# Side-chain swaps in a minibinder against an anti-sigma factor antagonist

The target is an anti-sigma factor antagonist from Acidobacteriota.

Target sequence: MALEIRDREVEDVVVLDLEGRLIMGAEATALRGAIDSLTGKGKNRVILNLKQVDYIDSTGLGTLAVGHSSLEKAGGAMKLLNLSKRSAELLVLTKLSTIFQMFDDEQAAINSFFTGREVRRFDILEFVRSEANKPQHLGEDGGLGQSGERFDGNGDRGV

Starting binder sequence: SKEAQLLQKLLKKMSTEDRFAVLKIILKKMAENNPEFLPETRKIQRKLAKLEKKEVVTDAEFDEIVRLFKKVSKKIDAYKKRMSGENNQ

Here is the predicted structure of the unmutated complex.
């Protein structure tokens, strides 16, 4: 299934509504192209709405990193909205969660671009932990190796 | 250890461009948050810059960068434990 990308603009912030999988191939290419088009138009305040994204592989993570860097170089930012617990756990385990600004509320994500507005904080660690005392998964291959459903948001992070 | 293994597995499935983007962002954050370790993070930065100039970069060369991150991260963790006043004085 291809990645569907719809854009809309709210208060000079572009929200990209993504649907499908953010994986190697046409999916990652489509997102890179969408971000490049926005930077070319000078639209540098971008929110990726991930509510309808059910899977992100390693290429998808790389695409997010490149997109983050491109928007920063253009003087803006890329922010993430509505991560699944699976994707949030992957970001925490790889320490990529410290790089992205993440939200579970669209208005909070929009407000974060404007000084003086109140921004409700999103605690990614609490979000990952909130369902269970979790165990951890055994699969680690490119984000595909999800431990069973009972490990959603938890896992043995073995160090 | 398990976190480092996961990162290595993910990096191996990425393009060379994406690997550099991810590693550069991690390094920038490490350096910003830990100025006491600038010599170590600068060493990694120089190694990364040299690799980026190459036409072909191997998985083993990227694995070496990840090993250096892990080594510095362990040093940072030990330093922070001492400075936090844990009962290992």
């Amino acid at each position: 299934m291809a990645l569907e990308i719809r854009d809309r603009e709210v208060e000079d912030v572009v929200v990209l509504d993504l649907e499908g999988r953010l994986i190697m191939g046409a999916e990652a290419t489509a997102l890179r192209g969408a971000i490049d088009s926005l930077t070319g138009k000078g639209k540098n305040r971008v929110i990726l709405n991930l509510k309808q994204v059910d899977y992100i592989d390693s290429t998808g993570l790389g695409t997010l990193a490149v997109g983050h860097s491109s928007l920063e170089k253009a003087g803006g930012a890329m922010k993430l909205l509505n991560l699944s617990k699976r994707s949030a756990e992957l970001l925490v385990l790889t320490k990529l969660s410290t790089i992205f600004q993440m939200f579970d509320d669209e208005q909070a994500a929009i407000n974060s671009f404007f000084t003086g507005r109140e921004v409700r904080r999103f605690d990614i660690l609490e979000f990952v932990r909130s369902e269970a005392n979790k165990p951890q998964h055994l699969g680690e291959d490119g984000g595909l190796g999800q431990s069973g459903e009972r490990f959603d948001g938890n896992g043995d992070r073995g160090v | 250890s398990k976190e480092a293994q996961l990162l290595q597995k993910l990096l191996k499935k990425m393009s060379t461009e994406d690997r550099f983007a991810v590693l550069k962002i991690i390094l920038k954050k490490m350096a910003e948050n830990n100025p006491e370790f600038l010599p170590e993070t600068r060493k990694i930065q120089r190694k990364l810059a040299k690799l980026e100039k190459k036409e072909v970069v191997t998985d083993a060369e990227f694995d070496e960068i990840v090993r250096l991150f892990k080594k510095v991260s362990k040093k940072i963790d030990a330093y922070k434990k001492r400075m936090s006043g844990e009962n290992n004085q």

All structures and binding effects described here are computed rather than measured.

## K13G/A21V

What happens when binder Lys13, against target Ser58, becomes glycine, and binder Ala21, against target Val66, becomes valine?

The pair is predicted to stabilize the complex greatly and is carried forward. Gly13 only grazes the target, while Val21 stays on Val66. The binder shifts, and its Leu10 gains a backbone hydrogen bond to Ser58. Less bulk at 13 and more nonpolar surface at 21 may allow a closer fit, though their contributions cannot be separated.

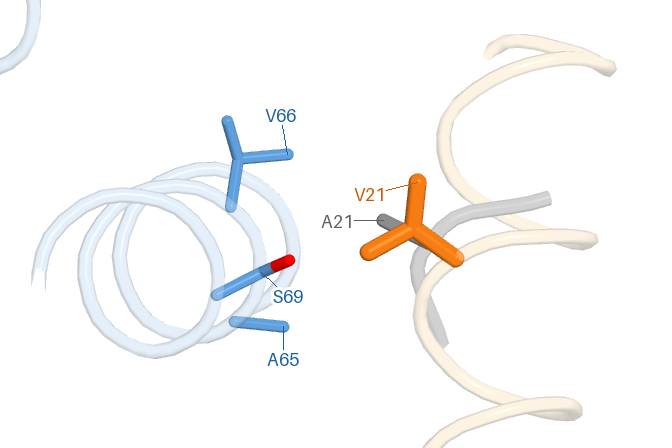
A21V beside target Ala65, Val66 and Ser69, with the old side chain gray, the new one orange and target residues blue. Throughout, dashed lines are the polar contacts of just the one model drawn; the text goes by what most predictions agree on, which may be fewer bonds.

## E3L/K29T

Binder Glu3 touches target Leu93, and binder Lys29 touches target Thr98. How do leucine and threonine fare in their respective places?

The calculation strongly disfavors them. No reliable bound arrangement emerges, so contacts cannot explain why.

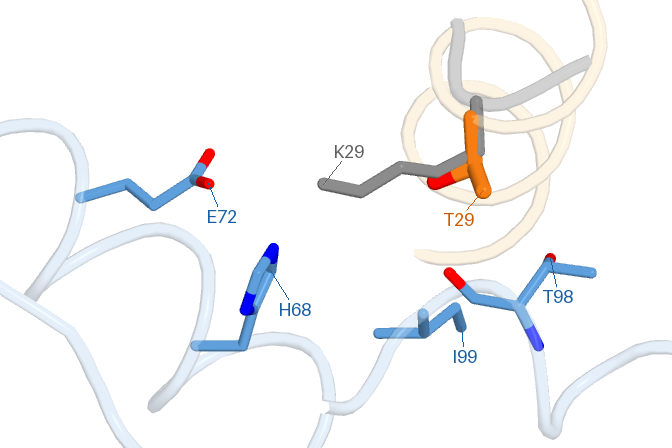
K29T, overlaid on the earlier pose, near target His68, Glu72, Thr98 and Ile99.

## I25L/K29F

In the binder's second helix, Ile25 rests on target Ala65, His68 and Ile99, and Lys29 on target Thr98. What if they become leucine and phenylalanine?

This candidate is expected to be a weaker binder than the best design so far. The pose moves, but both positions keep their partners. An aromatic ring may suit polar Thr98 less well than flexible lysine, although either swap could be responsible.

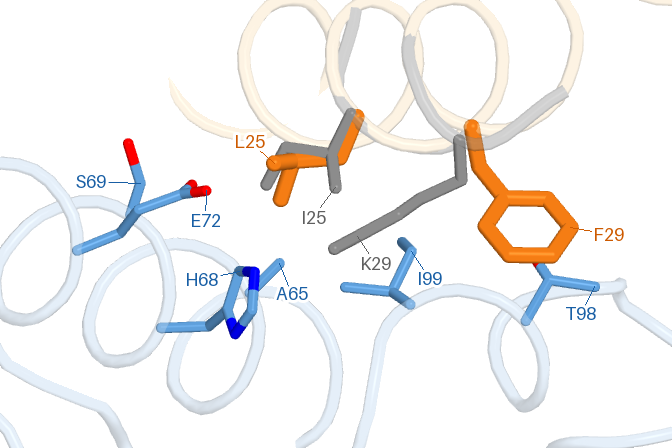
I25L/K29F with target Ala65, His68, Thr98 and Ile99.

## E3Y

How does tyrosine compare with the binder's Glu3, which meets target Leu93 from the first helix?

It is predicted to destabilize the complex. Tyr3 lies against target Thr94 and Lys95, while binder Leu7 and Leu10 lose target Thr94 and Leu90, respectively. The ring seems to find room at the cost of its neighbors' packing.

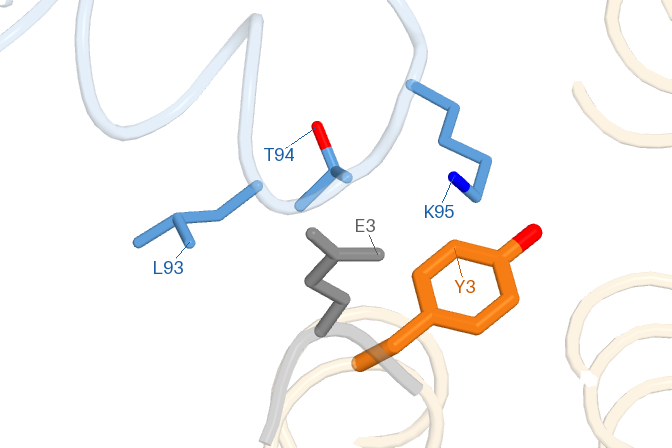
E3Y beside target Leu93, Thr94 and Lys95.

## E3L/V21K

What follows when leucine replaces binder Glu3, on target Leu93, and lysine replaces binder Val21, on target Val66?

A much weaker binder is expected, with no dependable pose. Placing a charge against nonpolar Val66 could be costly, but E3L also appears in an earlier poor candidate, so the cause remains open.

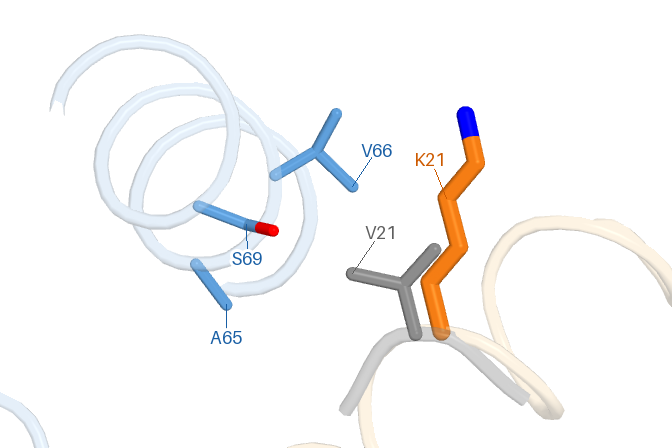
V21K near target Ala65, Val66 and Ser69.

## I26E

Binder Ile26, in the second helix, lies against target Ile99. What does glutamate do here?

This single swap is predicted to destabilize the complex severely. Glu26 sits on target Leu96, and binder Phe69 loses target Lys95. The likely cost is stripping water from a carboxylate to set it against a hydrophobic patch.

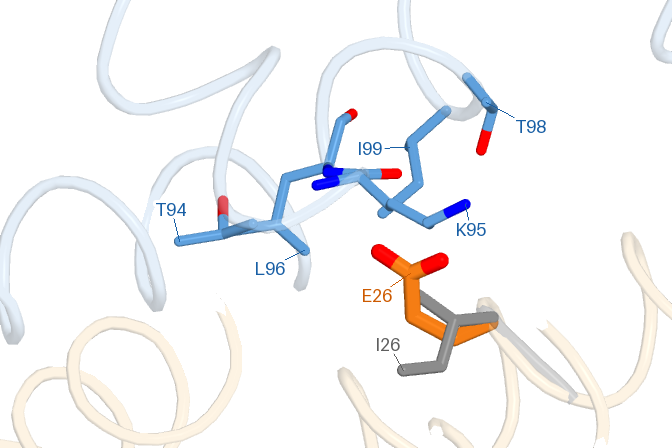
I26E near target Lys95, Leu96 and Ile99, with the old binder overlaid on the new pose.

## L7K/S73F

Binder Leu7 covers target Thr94 and Leu96, while Ser73, in the binder's fourth helix, just brushes target Lys95. What if they become lysine and phenylalanine?

The pair is heavily disfavored by the calculation, which cannot place the binder with confidence. Trading hydrophobic packing for a charge at 7 is a plausible cause, though the added bulk at 73 may matter too.

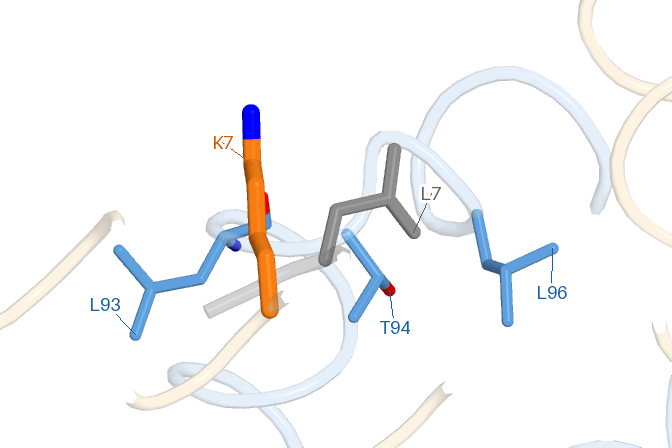
L7K beside target Leu93, Thr94 and Leu96.

## L6I/L10H

Binder Leu6 contacts target Leu90, Leu93 and Thr94. Binder Leu10 contacts target Leu61, Leu90 and Thr94, besides its backbone bond to Ser58. How do isoleucine at 6 and histidine at 10 compare?

Predicted stability is about unchanged, and the leucines stay. Ile6 retains only Leu93. His10 keeps Leu61, Leu90 and the backbone bond, and adds a hydrogen bond to Ser58. In the shifted pose, that polar gain may offset lost packing.

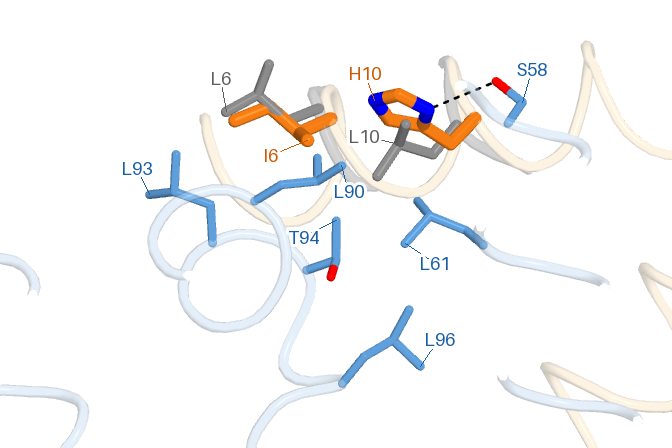
L6I/L10H with target Ser58, Leu61, Leu90, Leu93 and Thr94.

## E3G/I25L

What if binder Glu3, on target Leu93, becomes glycine, while binder Ile25, on target Ala65, His68 and Ile99, becomes leucine?

The calculation favors this candidate, making it the best design so far. Gly3 hardly reaches the target, and Leu25 keeps the same partners. As the binder resettles, its Val21 gains target Ala65, its Ile26 gains target Leu96, and its Lys28 forms a salt bridge with target Glu72. Removing the side chain at 3 may permit this fit. Neither swap is isolated, but the earlier I25L/K29F result now points more toward K29F.

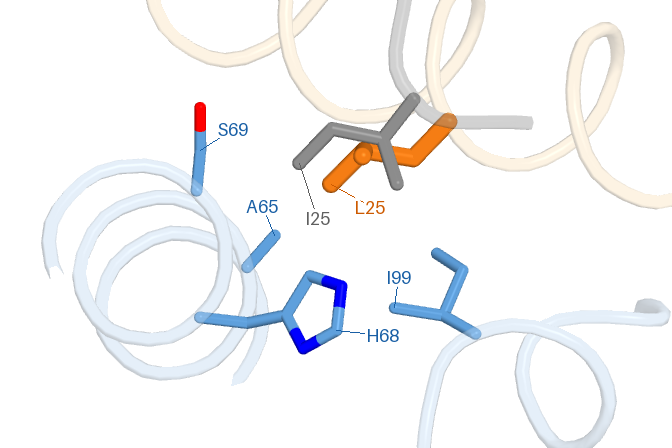
I25L among target Ala65, His68, Ser69 and Ile99.

## L25F

How does phenylalanine fare in place of binder Leu25, amid target Ala65, His68 and Ile99?

The result is expected to be a far weaker binder. Phe25 keeps His68 and Ile99 but exchanges Ala65 for target Ser69, suggesting that the ring is too large for the recess leucine occupies.

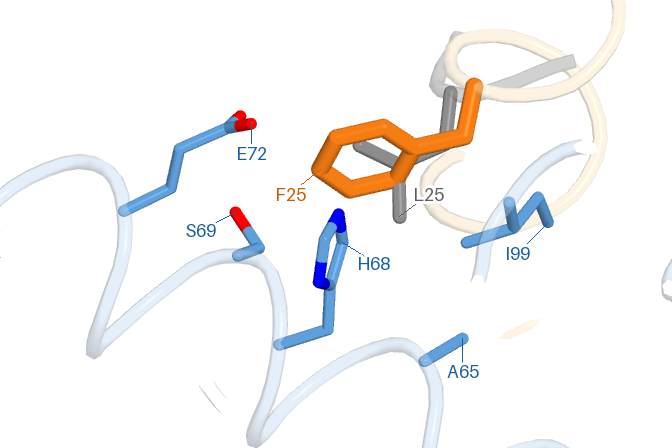
L25F among target Ala65, His68, Ser69 and Ile99.

## G3L/L10S

Binder Gly3 skims target Leu93 and Thr94, and binder Leu10 nestles against target Leu61, Leu90 and Thr94. What comes of leucine at 3 and serine at 10?

Together they are predicted to destabilize the complex sharply. Leu3 reaches target Thr94 and Lys95, but Ser10 makes only faint contact, and binder Leu6 slips off Leu90 and Thr94. Serine probably leaves a hydrophobic space unfilled, and renewed bulk at 3 may add to the cost.

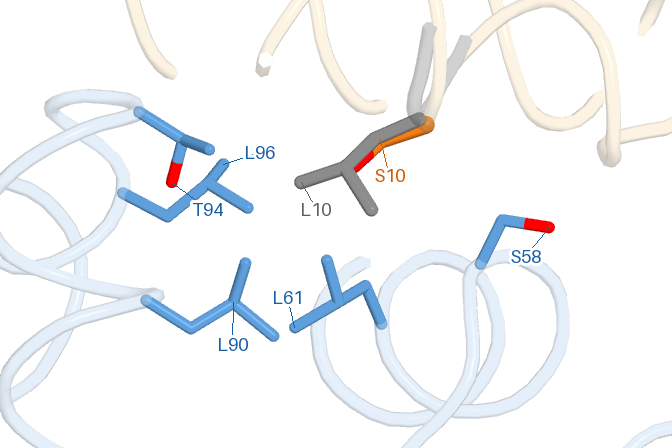
L10S near target Ser58, Leu61, Leu90 and Thr94.

## K9R/K29L

What is the effect of arginine for binder Lys9, which scarcely meets target Ser58, with leucine for binder Lys29, on target Thr98?

This candidate is strongly disfavored by the calculation. Arg9 finds no lasting partner, and Leu29 lies on target Ile99. The contacts do not explain so large a drop, although every candidate replacing Lys29 fares worse.

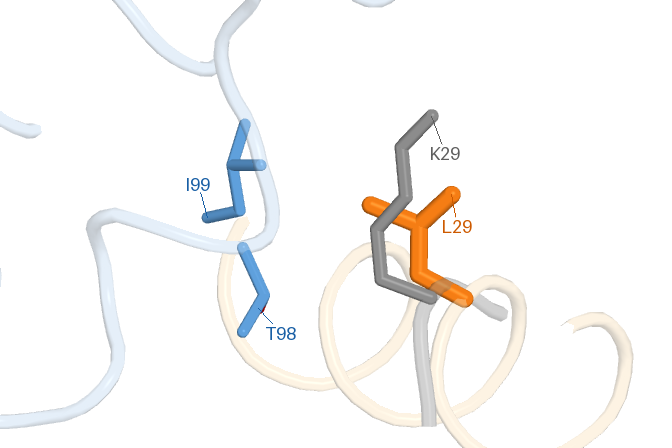
K29L beside target Thr98 and Ile99.

## L10M/M14Q

Binder Leu10 engages target Ser58, Leu61, Leu90 and Thr94, and Met14, in the following binder loop, covers target Ser58, Leu61 and Gly62. What if they become methionine and glutamine?

Much weaker binding is expected. Met10 loses Leu90, Thr94 and the backbone bond to Ser58, reaching Gly62 and target Leu96 instead. Gln14 keeps only Gly62, and binder Gly13 loses a backbone hydrogen bond to target Thr59. A different shape at 10 and a polar amide at 14 may together unseat the loop.

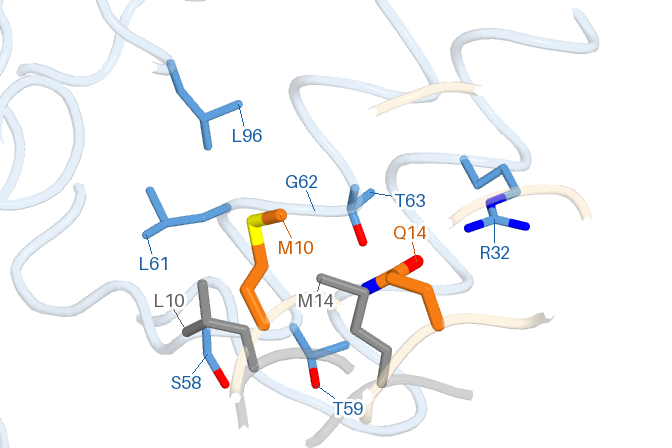
L10M/M14Q with target Ser58, Thr59, Leu61, Gly62 and Leu96.

## I26L

Binder Ile26 now touches target Leu96 and Ile99. How does its isomer leucine compare?

Leucine is predicted to stabilize the complex and is kept. It holds both partners and adds target Lys95, which also gains packing from binder Phe69 and a salt bridge with binder Asp77. Moving the branch away from the backbone seems to improve the fit while preserving hydrophobicity.

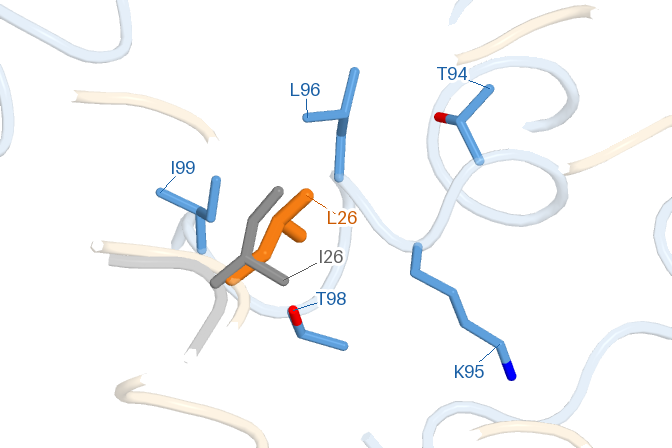
I26L beside target Lys95, Leu96 and Ile99.

## K9T/M30N

What happens when binder Lys9, in light contact with target Ser58, becomes threonine, and binder Met30, on the target's terminal Val159, becomes asparagine?

The calculation has no clear preference, so the best design so far stands. Thr9 still only brushes Ser58, and Asn30 has no consistent contact. Both positions appear peripheral.

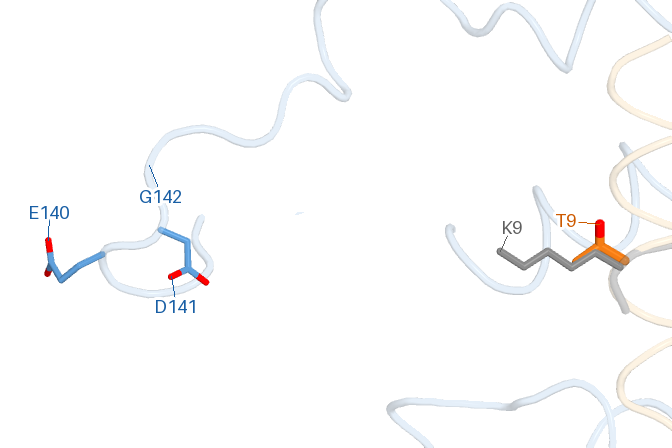
K9T with target Glu140, Asp141 and Gly142.

## L25Y/D77P

Binder Leu25 sits among target Ala65, His68 and Ile99, and binder Asp77 pairs with target Lys95. How do tyrosine and proline fare there?

They are predicted to destabilize the complex greatly. Tyr25 hydrogen-bonds to target Glu72 but, like phenylalanine, leaves Ala65 for target Ser69. Pro77 gives up the salt bridge and may distort the fourth helix. Both swaps could contribute.

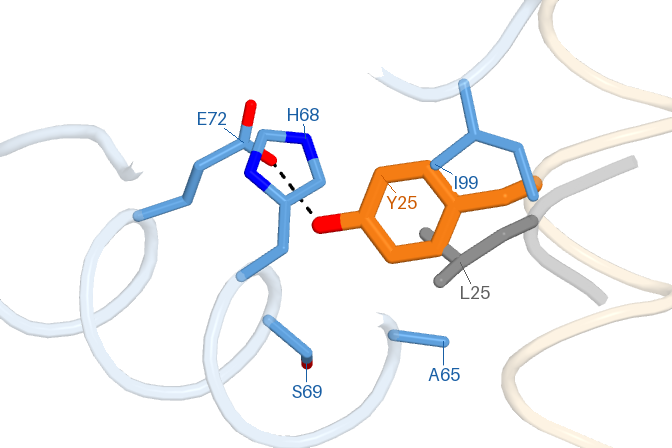
L25Y among target Ala65, His68, Ser69, Glu72 and Ile99.

## D18Y/K70F

Binder Asp18 forms a salt bridge with target Arg32 and touches target Gly62, while binder Lys70 hydrogen-bonds to the backbone of target Leu93. What if they become tyrosine and phenylalanine?

This candidate is expected to be a stronger binder, and both swaps are kept. Tyr18 hydrogen-bonds to Arg32 and spreads across target Gly62, Thr63 and Val66, while Phe70 rests on target Thr94 and Lys95. With a shift in pose, binder Glu17 takes over the salt bridge to Arg32. The pair probably buries more surface without sacrificing charge pairing, though neither ring can be credited alone.

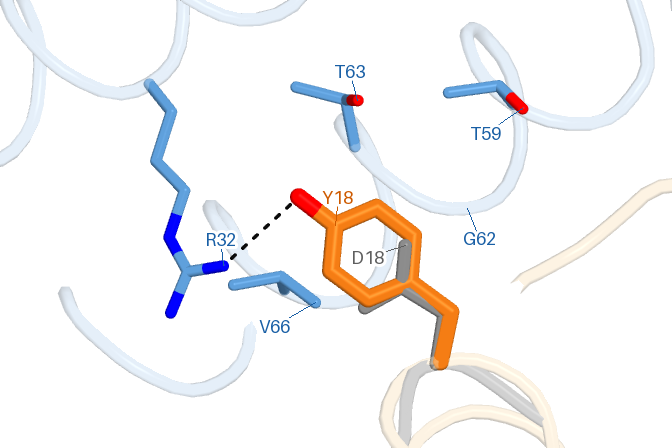
D18Y beside target Arg32, Gly62, Thr63 and Val66.

## K13G/A21V/E3G/I25L/I26L/D18Y/K70F

These swaps together give the best design overall, which is expected to be a far stronger binder than the start.

Final binder sequence: SKGAQLLQKLLKGMSTEYRFVVLKLLLKKMAENNPEFLPETRKIQRKLAKLEKKEVVTDAEFDEIVRLFFKVSKKIDAYKKRMSGENNQ

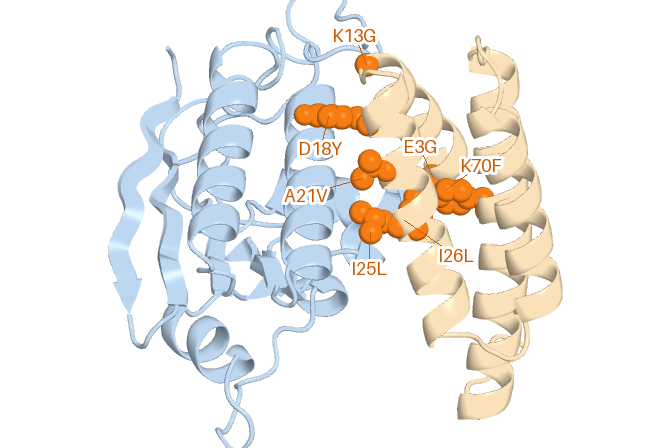
The final complex, with the target pale blue, the binder pale orange and side chains that differ from the start as orange spheres.

What does this target want from a binder?

The predictions favor an aliphatic center. Binder Leu6, Leu7, Leu10 and Met14 cover the target around Leu61 and from Leu90 to Leu96. Binder Val21, Leu25 and Leu26 cover target Ala65, Val66, His68, Leu96 and Ile99. Around this center, they favor binder Glu17 and Tyr18 facing target Arg32, binder Lys28 facing target Glu72, binder Lys29 along target Thr98, and binder Phe69, Phe70 and Asp77 around target Lys95. Glycine at binder positions 3 and 13 accompanies predicted gains, though only in paired swaps.

Single swaps argue against tyrosine at 3, an aromatic ring at 25 and a negative charge at 26. Less certainly, because the evidence comes from pairs, the predictions also discourage lysine at 7 or 21, serine at 10, glutamine at 14, proline at 77 and replacing Lys29.